# Tuning a minibinder against an Actinocorallia N-acetyltransferase

The target is a RimJ/RimL family protein N-acetyltransferase from Actinocorallia, and the binder is a 79-residue miniprotein. All structures and binding effects described here come from computation rather than laboratory measurement.

Target sequence: MRGVDPIEHTEITAGLWHLRPPREAEAGDLLALAEDPDTVRWSPPLPSTEEGAAAWVRTQAEWDGRVTFSILESSTERWAGHVTVTGLEGPEPVVLCRVAPWARGRGAATTAVRCLSGWVTAILGTPRLTLVHAPADLAACHVATKTGYPLTSTTPTTHLHARTP

Starting binder: MYKVKIRSSENRFIVEFEGELKKAYIRIDFTRDRIRIRYIANGEEVEFVFRAPPSLLSKEARLAYGKKVAERLLSLFER

The two are predicted to dock like this:
Amino acid sequence: MRGVDPIEHTEITAGLWHLRPPREAEAGDLLALAEDPDTVRWSPPLPSTEEGAAAWVRTQAEWDGRVTFSILESSTERWAGHVTVTGLEGPEPVVLCRVAPWARGRGAATTAVRCLSGWVTAILGTPRLTLVHAPADLAACHVATKTGYPLTSTTPTTHLHARTP
Amino acid sequence: MYKVKIRSSENRFIVEFEGELKKAYIRIDFTRDRIRIRYIANGEEVEFVFRAPPSLLSKEARLAYGKKVAERLLSLFER
Repeated sequence: MRGVDPIEHTEITAGLWHLRPPREAEAGDLLALAEDPDTVRWSPPLPSTEEGAAAWVRTQAEWDGRVTFSILESSTERWAGHVTVTGLEGPEPVVLCRVAPWARGRGAATTAVRCLSGWVTAILGTPRLTLVHAPADLAACHVATKTGYPLTSTTPTTHLHARTP
Repeated sequence: MYKVKIRSSENRFIVEFEGELKKAYIRIDFTRDRIRIRYIANGEEVEFVFRAPPSLLSKEARLAYGKKVAERLLSLFER
């Protein structure tokens, strides 16, 4: 059982990127990301209405078996995406990262996944983290490899990477 | 061979790790209501800032926490 005290107001700074809890004003950024073809192709669906996006942001800001950070460019505070871990009460929490098109190719996903992984392991004591992606999603594979999530299993539709101590 | 130097005071815990393939610096600062962790290793610097849980108000709890967090961070960023 993990600690019962919520860890609020967590912020993480790593070079060009800053992570913090989601804010309601980001609902528009989320809607724009939900329409991006690469996001739709490679990641689970996001809300497609203003009401759904606002509800999603409020839900993600409340830590209940999951932790979500917005990714910001440190110098501009421009929203660059988000990184989340779900299933923290279970044996195989799953990490997912989505990066906005303008921020791709600039190390945001790698930095965000590494920071989230470090935080949940060091602070929450989570013993195992996983990252899953479609076999053809080479960018996700690269991120998993660079952040210390070696490939541990495959199916025709899914590659699973896992990080353990 | 490797070397670990640990320094601590009432509100600060520092670990310097030097091994054959890795050097790391970890500083944990405890304030009235926040914890700040700065980790520098292999050219990467990461800082975590969050609200201090109530369990970390005593000197003994802070020292134990600092040792535990530093150990986890060192093992996590070795790749």

The binder's fifth strand pairs with a target strand, with backbone hydrogen bonds from binder Glu47 and Val49 to target Thr13 and Glu11. Along that binder strand, Glu44 forms a salt bridge with target Arg114, Val46 meets Cys115, Phe48 rests against Ile12 and Trp119, Phe50 against Thr10 and Ile123, and Arg51 hydrogen-bonds to His9. The binder's first helix sets Val69, Arg72, Leu73 and Leu76 against the end of a target helix, around Thr121 to Ile123.

Each trial mutates the parent sequence, meaning the best design so far.

## Trial 1: F50N

After F50N, the binder likely binds much more loosely. Binder Phe50 covers target Thr10 and Ile123, whereas the asparagine variant has no reliable modelled pose. A small polar amide is probably a poor partner for the hydrocarbon side chain of Ile123.

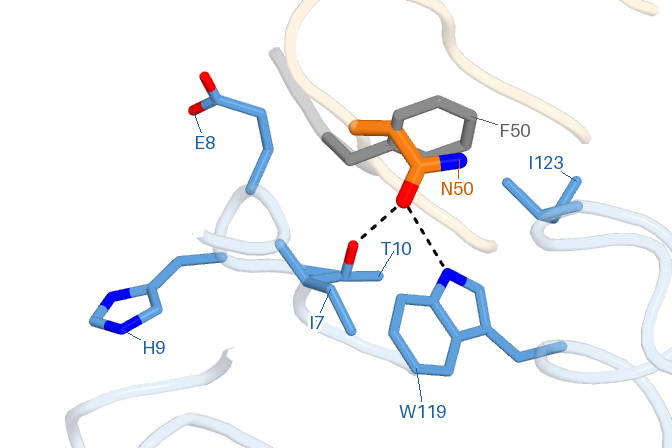
F50N near target His9, Thr10, Trp119 and Ile123, with the old side chain gray, the new one orange and target residues blue. Only one of the repeated predictions is pictured each time, with dashes for its possible hydrogen bonds; the text follows the consensus of the predictions, so the two can differ.

## Trial 2: R79K

If R79K were made, binding would probably be about the same. Arg79, at the binder's C-terminus, only grazes target Gly148. Lysine keeps the positive charge and hydrogen-bonds to the backbone of target Thr164, but this brings no clear benefit and the parent stays.

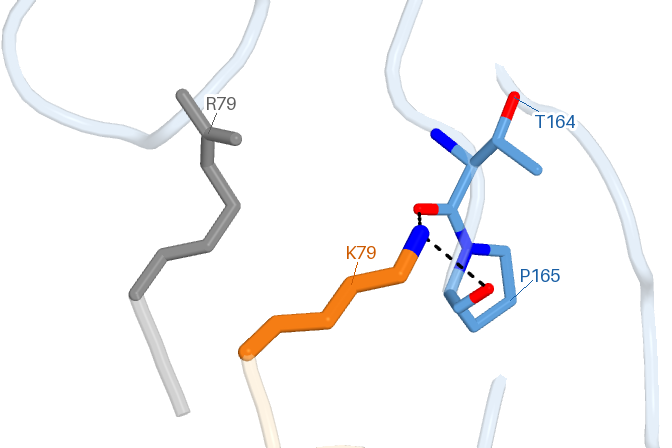
R79K near target Thr164 and Pro165, with the old binder overlaid on the new pose.

## Trial 3: R72Y+R79G

The R72Y+R79G variant is predicted to show far weaker binding than the parent sequence. Binder Arg72 hydrogen-bonds to the backbone of target Ala122 and lies against Ala122 and Gly125. With tyrosine there and no side chain at 79, the complex cannot be placed confidently. Arginine may suit the exposed carbonyls at a helix end, although either mutation could be responsible.

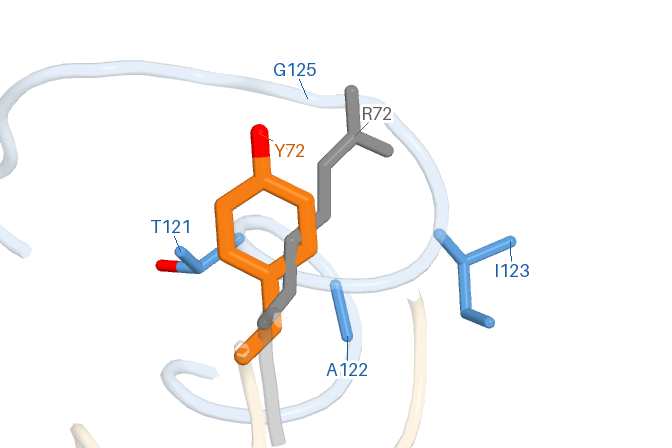
R72Y beside target Thr121, Ala122, Ile123 and Gly125.

## Trial 4: E47Y+R72I

Our model suggests that E47Y+R72I severely hinders recognition of the target. No dependable pose emerges. Isoleucine lacks arginine's reach and hydrogen-bonding groups, while tyrosine puts a bulky ring on the binder strand opposite target Thr13. Their effects cannot be separated.

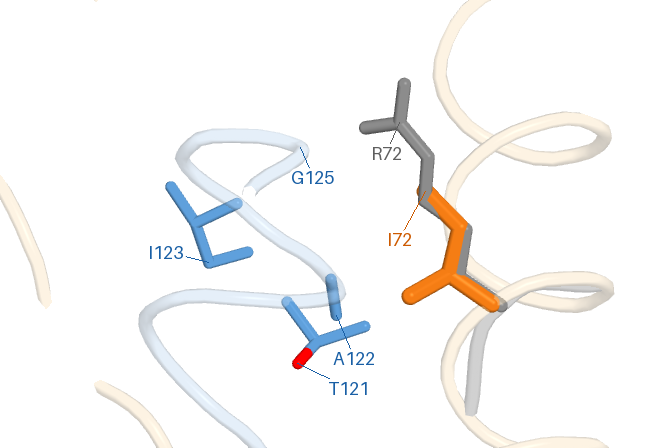
R72I near target Ala122, Ile123 and Gly125, with the variant overlaid on the earlier pose.

## Trial 5: V46L

The predicted verdict on V46L is greatly reduced binding. Binder Val46 sits against target Cys115, and leucine leaves the docking uncertain. Both are hydrophobic, so shape may matter: valine is compact and beta-branched (forked next to the backbone), which suits strands.

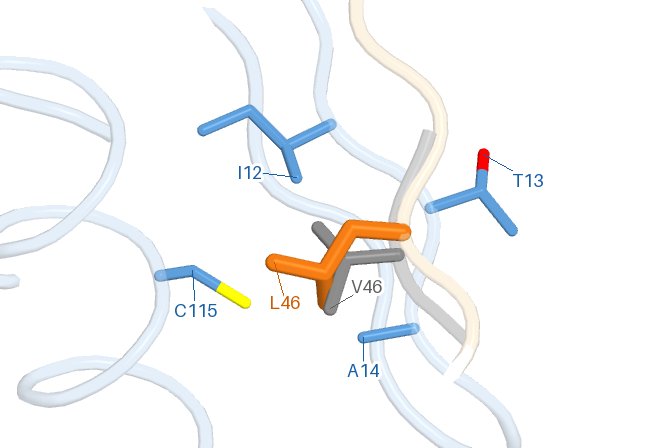
V46L near target Ile12, Thr13, Ala14 and Cys115.

## Trial 6: E47D

Looking at E47D, the computed binding verdict is strongly unfavorable. The parent pairs with target Thr13 through the backbone of residue 47, yet shortening the side chain leaves no convincing complex. Aspartate is a poor strand former and may unsettle that pairing.

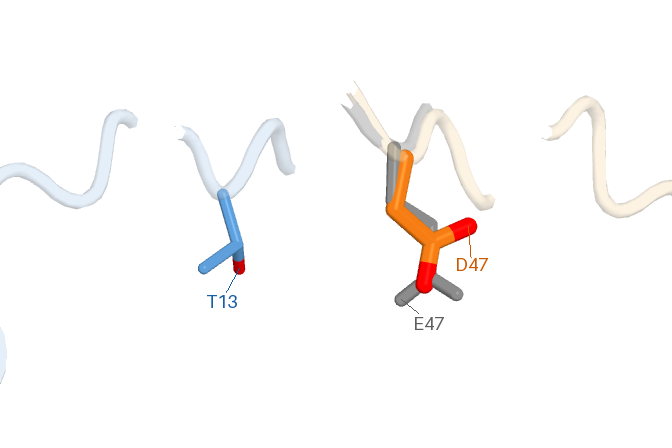
E47D opposite target Thr13.

## Trial 7: V46M+R72V

After V46M+R72V, the binder likely binds far more loosely. Methionine lengthens the side chain near target Cys115, and valine cannot supply arginine's hydrogen bond to Ala122. The variant lacks a trustworthy pose, and neither mutation can be singled out.

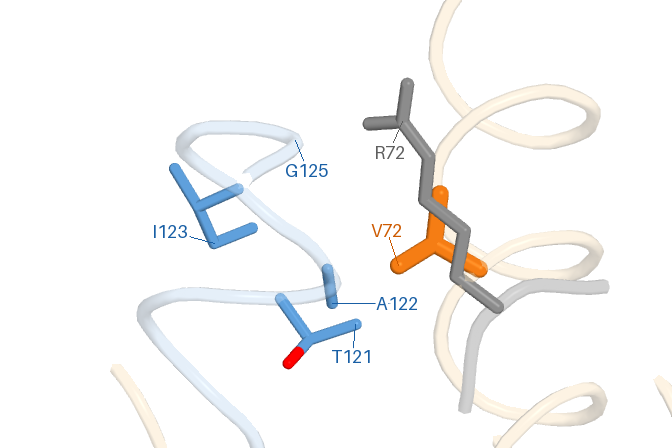
R72V beside target Thr121, Ala122, Ile123 and Gly125.

## Trial 8: E47I

If E47I were made, binding would probably be improved. Isoleucine keeps the backbone hydrogen bond to target Thr13. Elsewhere, binder Arg51 picks up target Val4, while Glu44 and Val46 lose their close packing with Arg114 and Cys115. These shifts do not clearly explain the gain, but isoleucine favors strands and may steady the pairing. E47I enters the parent sequence.

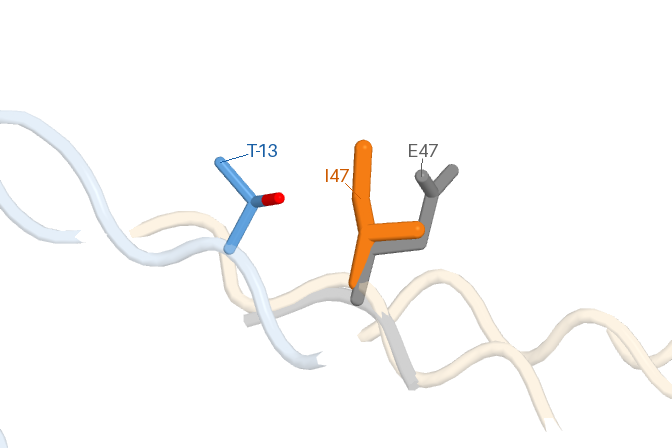
E47I opposite target Thr13.

## Trial 9: V46T+F50M

The V46T+F50M variant is predicted to show stronger binding than the parent sequence. Threonine retains valine's branched shape and its light contact with target Ile12 to Ala14 and Cys115. Methionine, flexible and hydrophobic, covers Thr10 and Ile123 as phenylalanine did. Binder Arg51 lets go of Val4, while Arg79 now lies against target Pro165 and hydrogen-bonds to its backbone. Credit belongs to the pair, and both are carried forward.

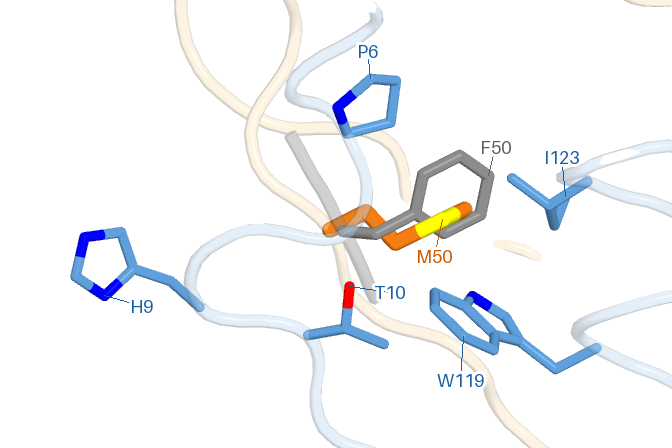
F50M near target His9, Thr10, Trp119 and Ile123.

## Trial 10: F48I+V69I

Our model suggests that F48I+V69I hinders recognition of the target. Binder Ile48 still meets target Ile12 and Trp119, and Ile69 reaches Ala122 as well as Ile123. Losing the aromatic ring beside Trp119 may hurt, or the larger residue at 69 may crowd the helix.

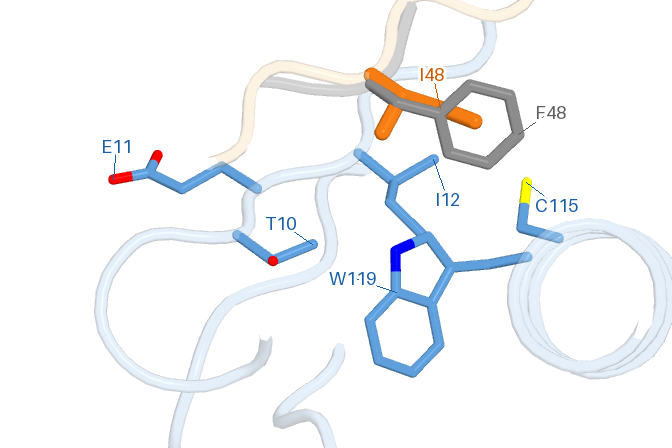
F48I near target Ile12, Cys115 and Trp119.

## Trial 11: Y65R+R79N

The predicted verdict on Y65R+R79N is reduced binding. Tyr65, in the binder's first helix, brushes target Ile123, and Arg79 holds Pro165. Neither replacement keeps a stable contact with the target. Asparagine may be too short to reach, but its own effect is not isolated.

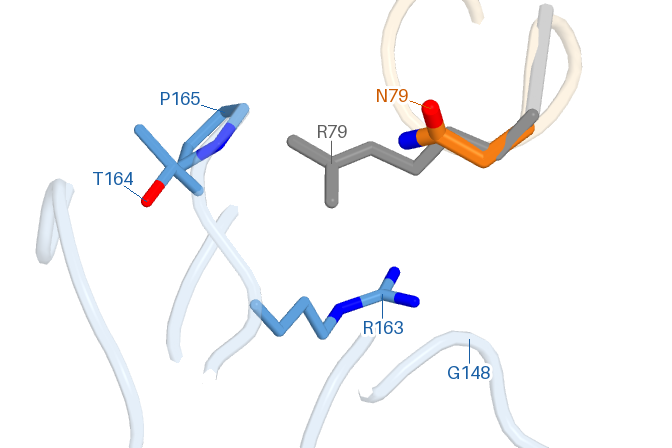
R79N near target Arg163, Thr164 and Pro165.

## Trial 12: L73F

Looking at L73F, the computed binding verdict is neutral. The ring keeps leucine's contact with target Ala122 and extends to Ile123. Binder Ile37 and Phe48 also gain contact with Ile123, while Val69 loses it. Packing seems to be rearranged without net benefit, so Leu73 stays.

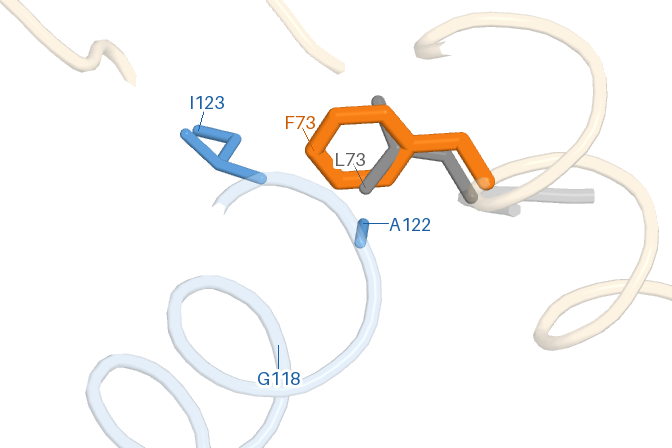
L73F against target Gly118, Ala122 and Ile123.

## Trial 13: I47V+Y65L

After I47V+Y65L, the binder likely binds much more loosely. Valine preserves the backbone pairing with target Thr13, but Leu65 makes no lasting target contact. Binder Val69 also slips off Ile123, and Arg79 loses its hydrogen bond to Pro165. Valine favors strands too, which casts suspicion on Y65L without proving it responsible.

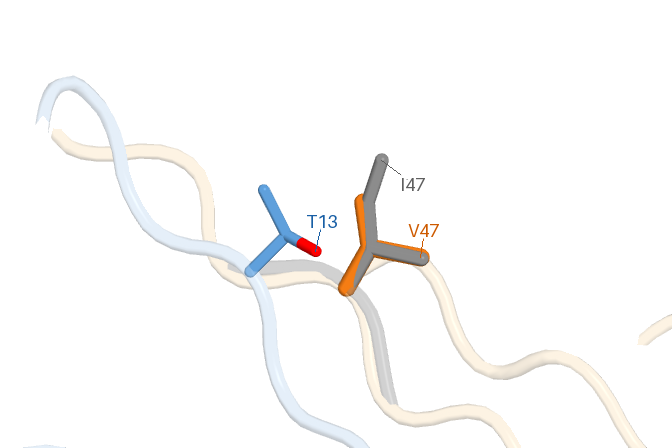
I47V opposite target Thr13.

## Trial 14: Y65R

If Y65R were made alone, binding would probably be badly compromised, more so than alongside R79N. Arginine skims target Ile123 much as tyrosine does, so the contacts do not explain the drop. The ring may help support the binder's own structure.

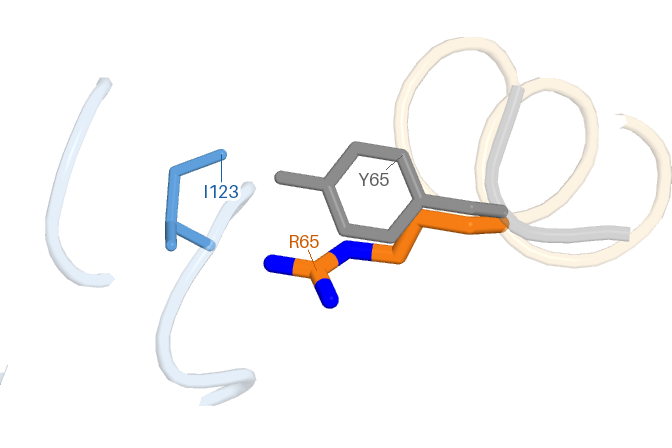
Y65R near target Ile123.

## Trial 15: I47M+F48N

The I47M+F48N variant is expected to show far weaker binding than the parent sequence. Methionine keeps the backbone bond to target Thr13, while Asn48 retains Ile12 but loses Trp119. Replacing a ring with a polar amide in this hydrophobic patch is a plausible cause, though losing isoleucine may contribute.

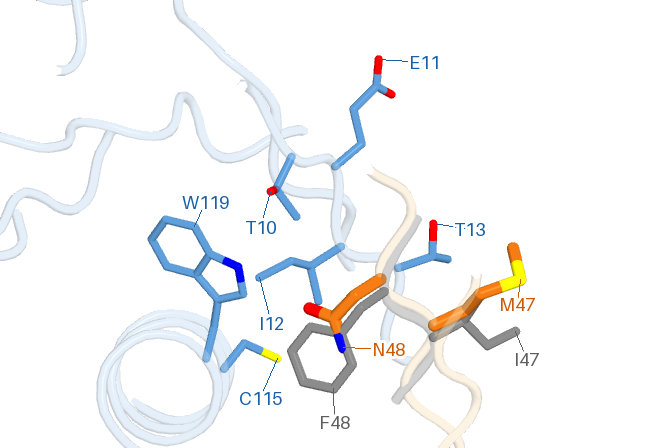
F48N and I47M near target Ile12, Thr13 and Trp119.

## What this target asks of a binder

The best design is V46T+E47I+F50M, from trial 9. It is predicted to bind far better than the start, with a confidently modelled interface.

Final binder: MYKVKIRSSENRFIVEFEGELKKAYIRIDFTRDRIRIRYIANGEETIFVMRAPPSLLSKEARLAYGKKVAERLLSLFER

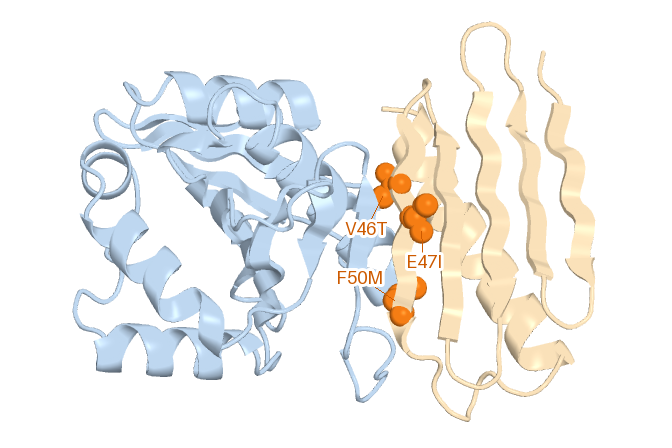
The final complex, with the target pale blue, the binder pale orange and the mutated side chains as orange spheres.

The predictions favor a binder strand that pairs through residues 47 and 49 with target Thr13 and Glu11. Isoleucine does best at 47, and the compact, branched valine or threonine fits 46. Large hydrophobic side chains suit the core of the interface: phenylalanine at 48 against target Ile12 and Trp119, and methionine or phenylalanine at 50 against Thr10 and Ile123.

On the binder helix, the favored design keeps Tyr65 and sets nonpolar Val69, Leu73 and Leu76 against target Gly118 and Thr121 to Ile123, with phenylalanine tolerated at 73. Charged residues line the rim: binder Glu44 and Arg51 form salt bridges with target Arg114 and Glu8, while Arg72 and Arg79 reach the backbones of Ala122 and Pro165.

The predictions argue against leucine at 46, aspartate at 47, asparagine at 50 and arginine at 65. Replacing Phe48 or Arg72 also looks risky, although those changes appear only alongside other mutations.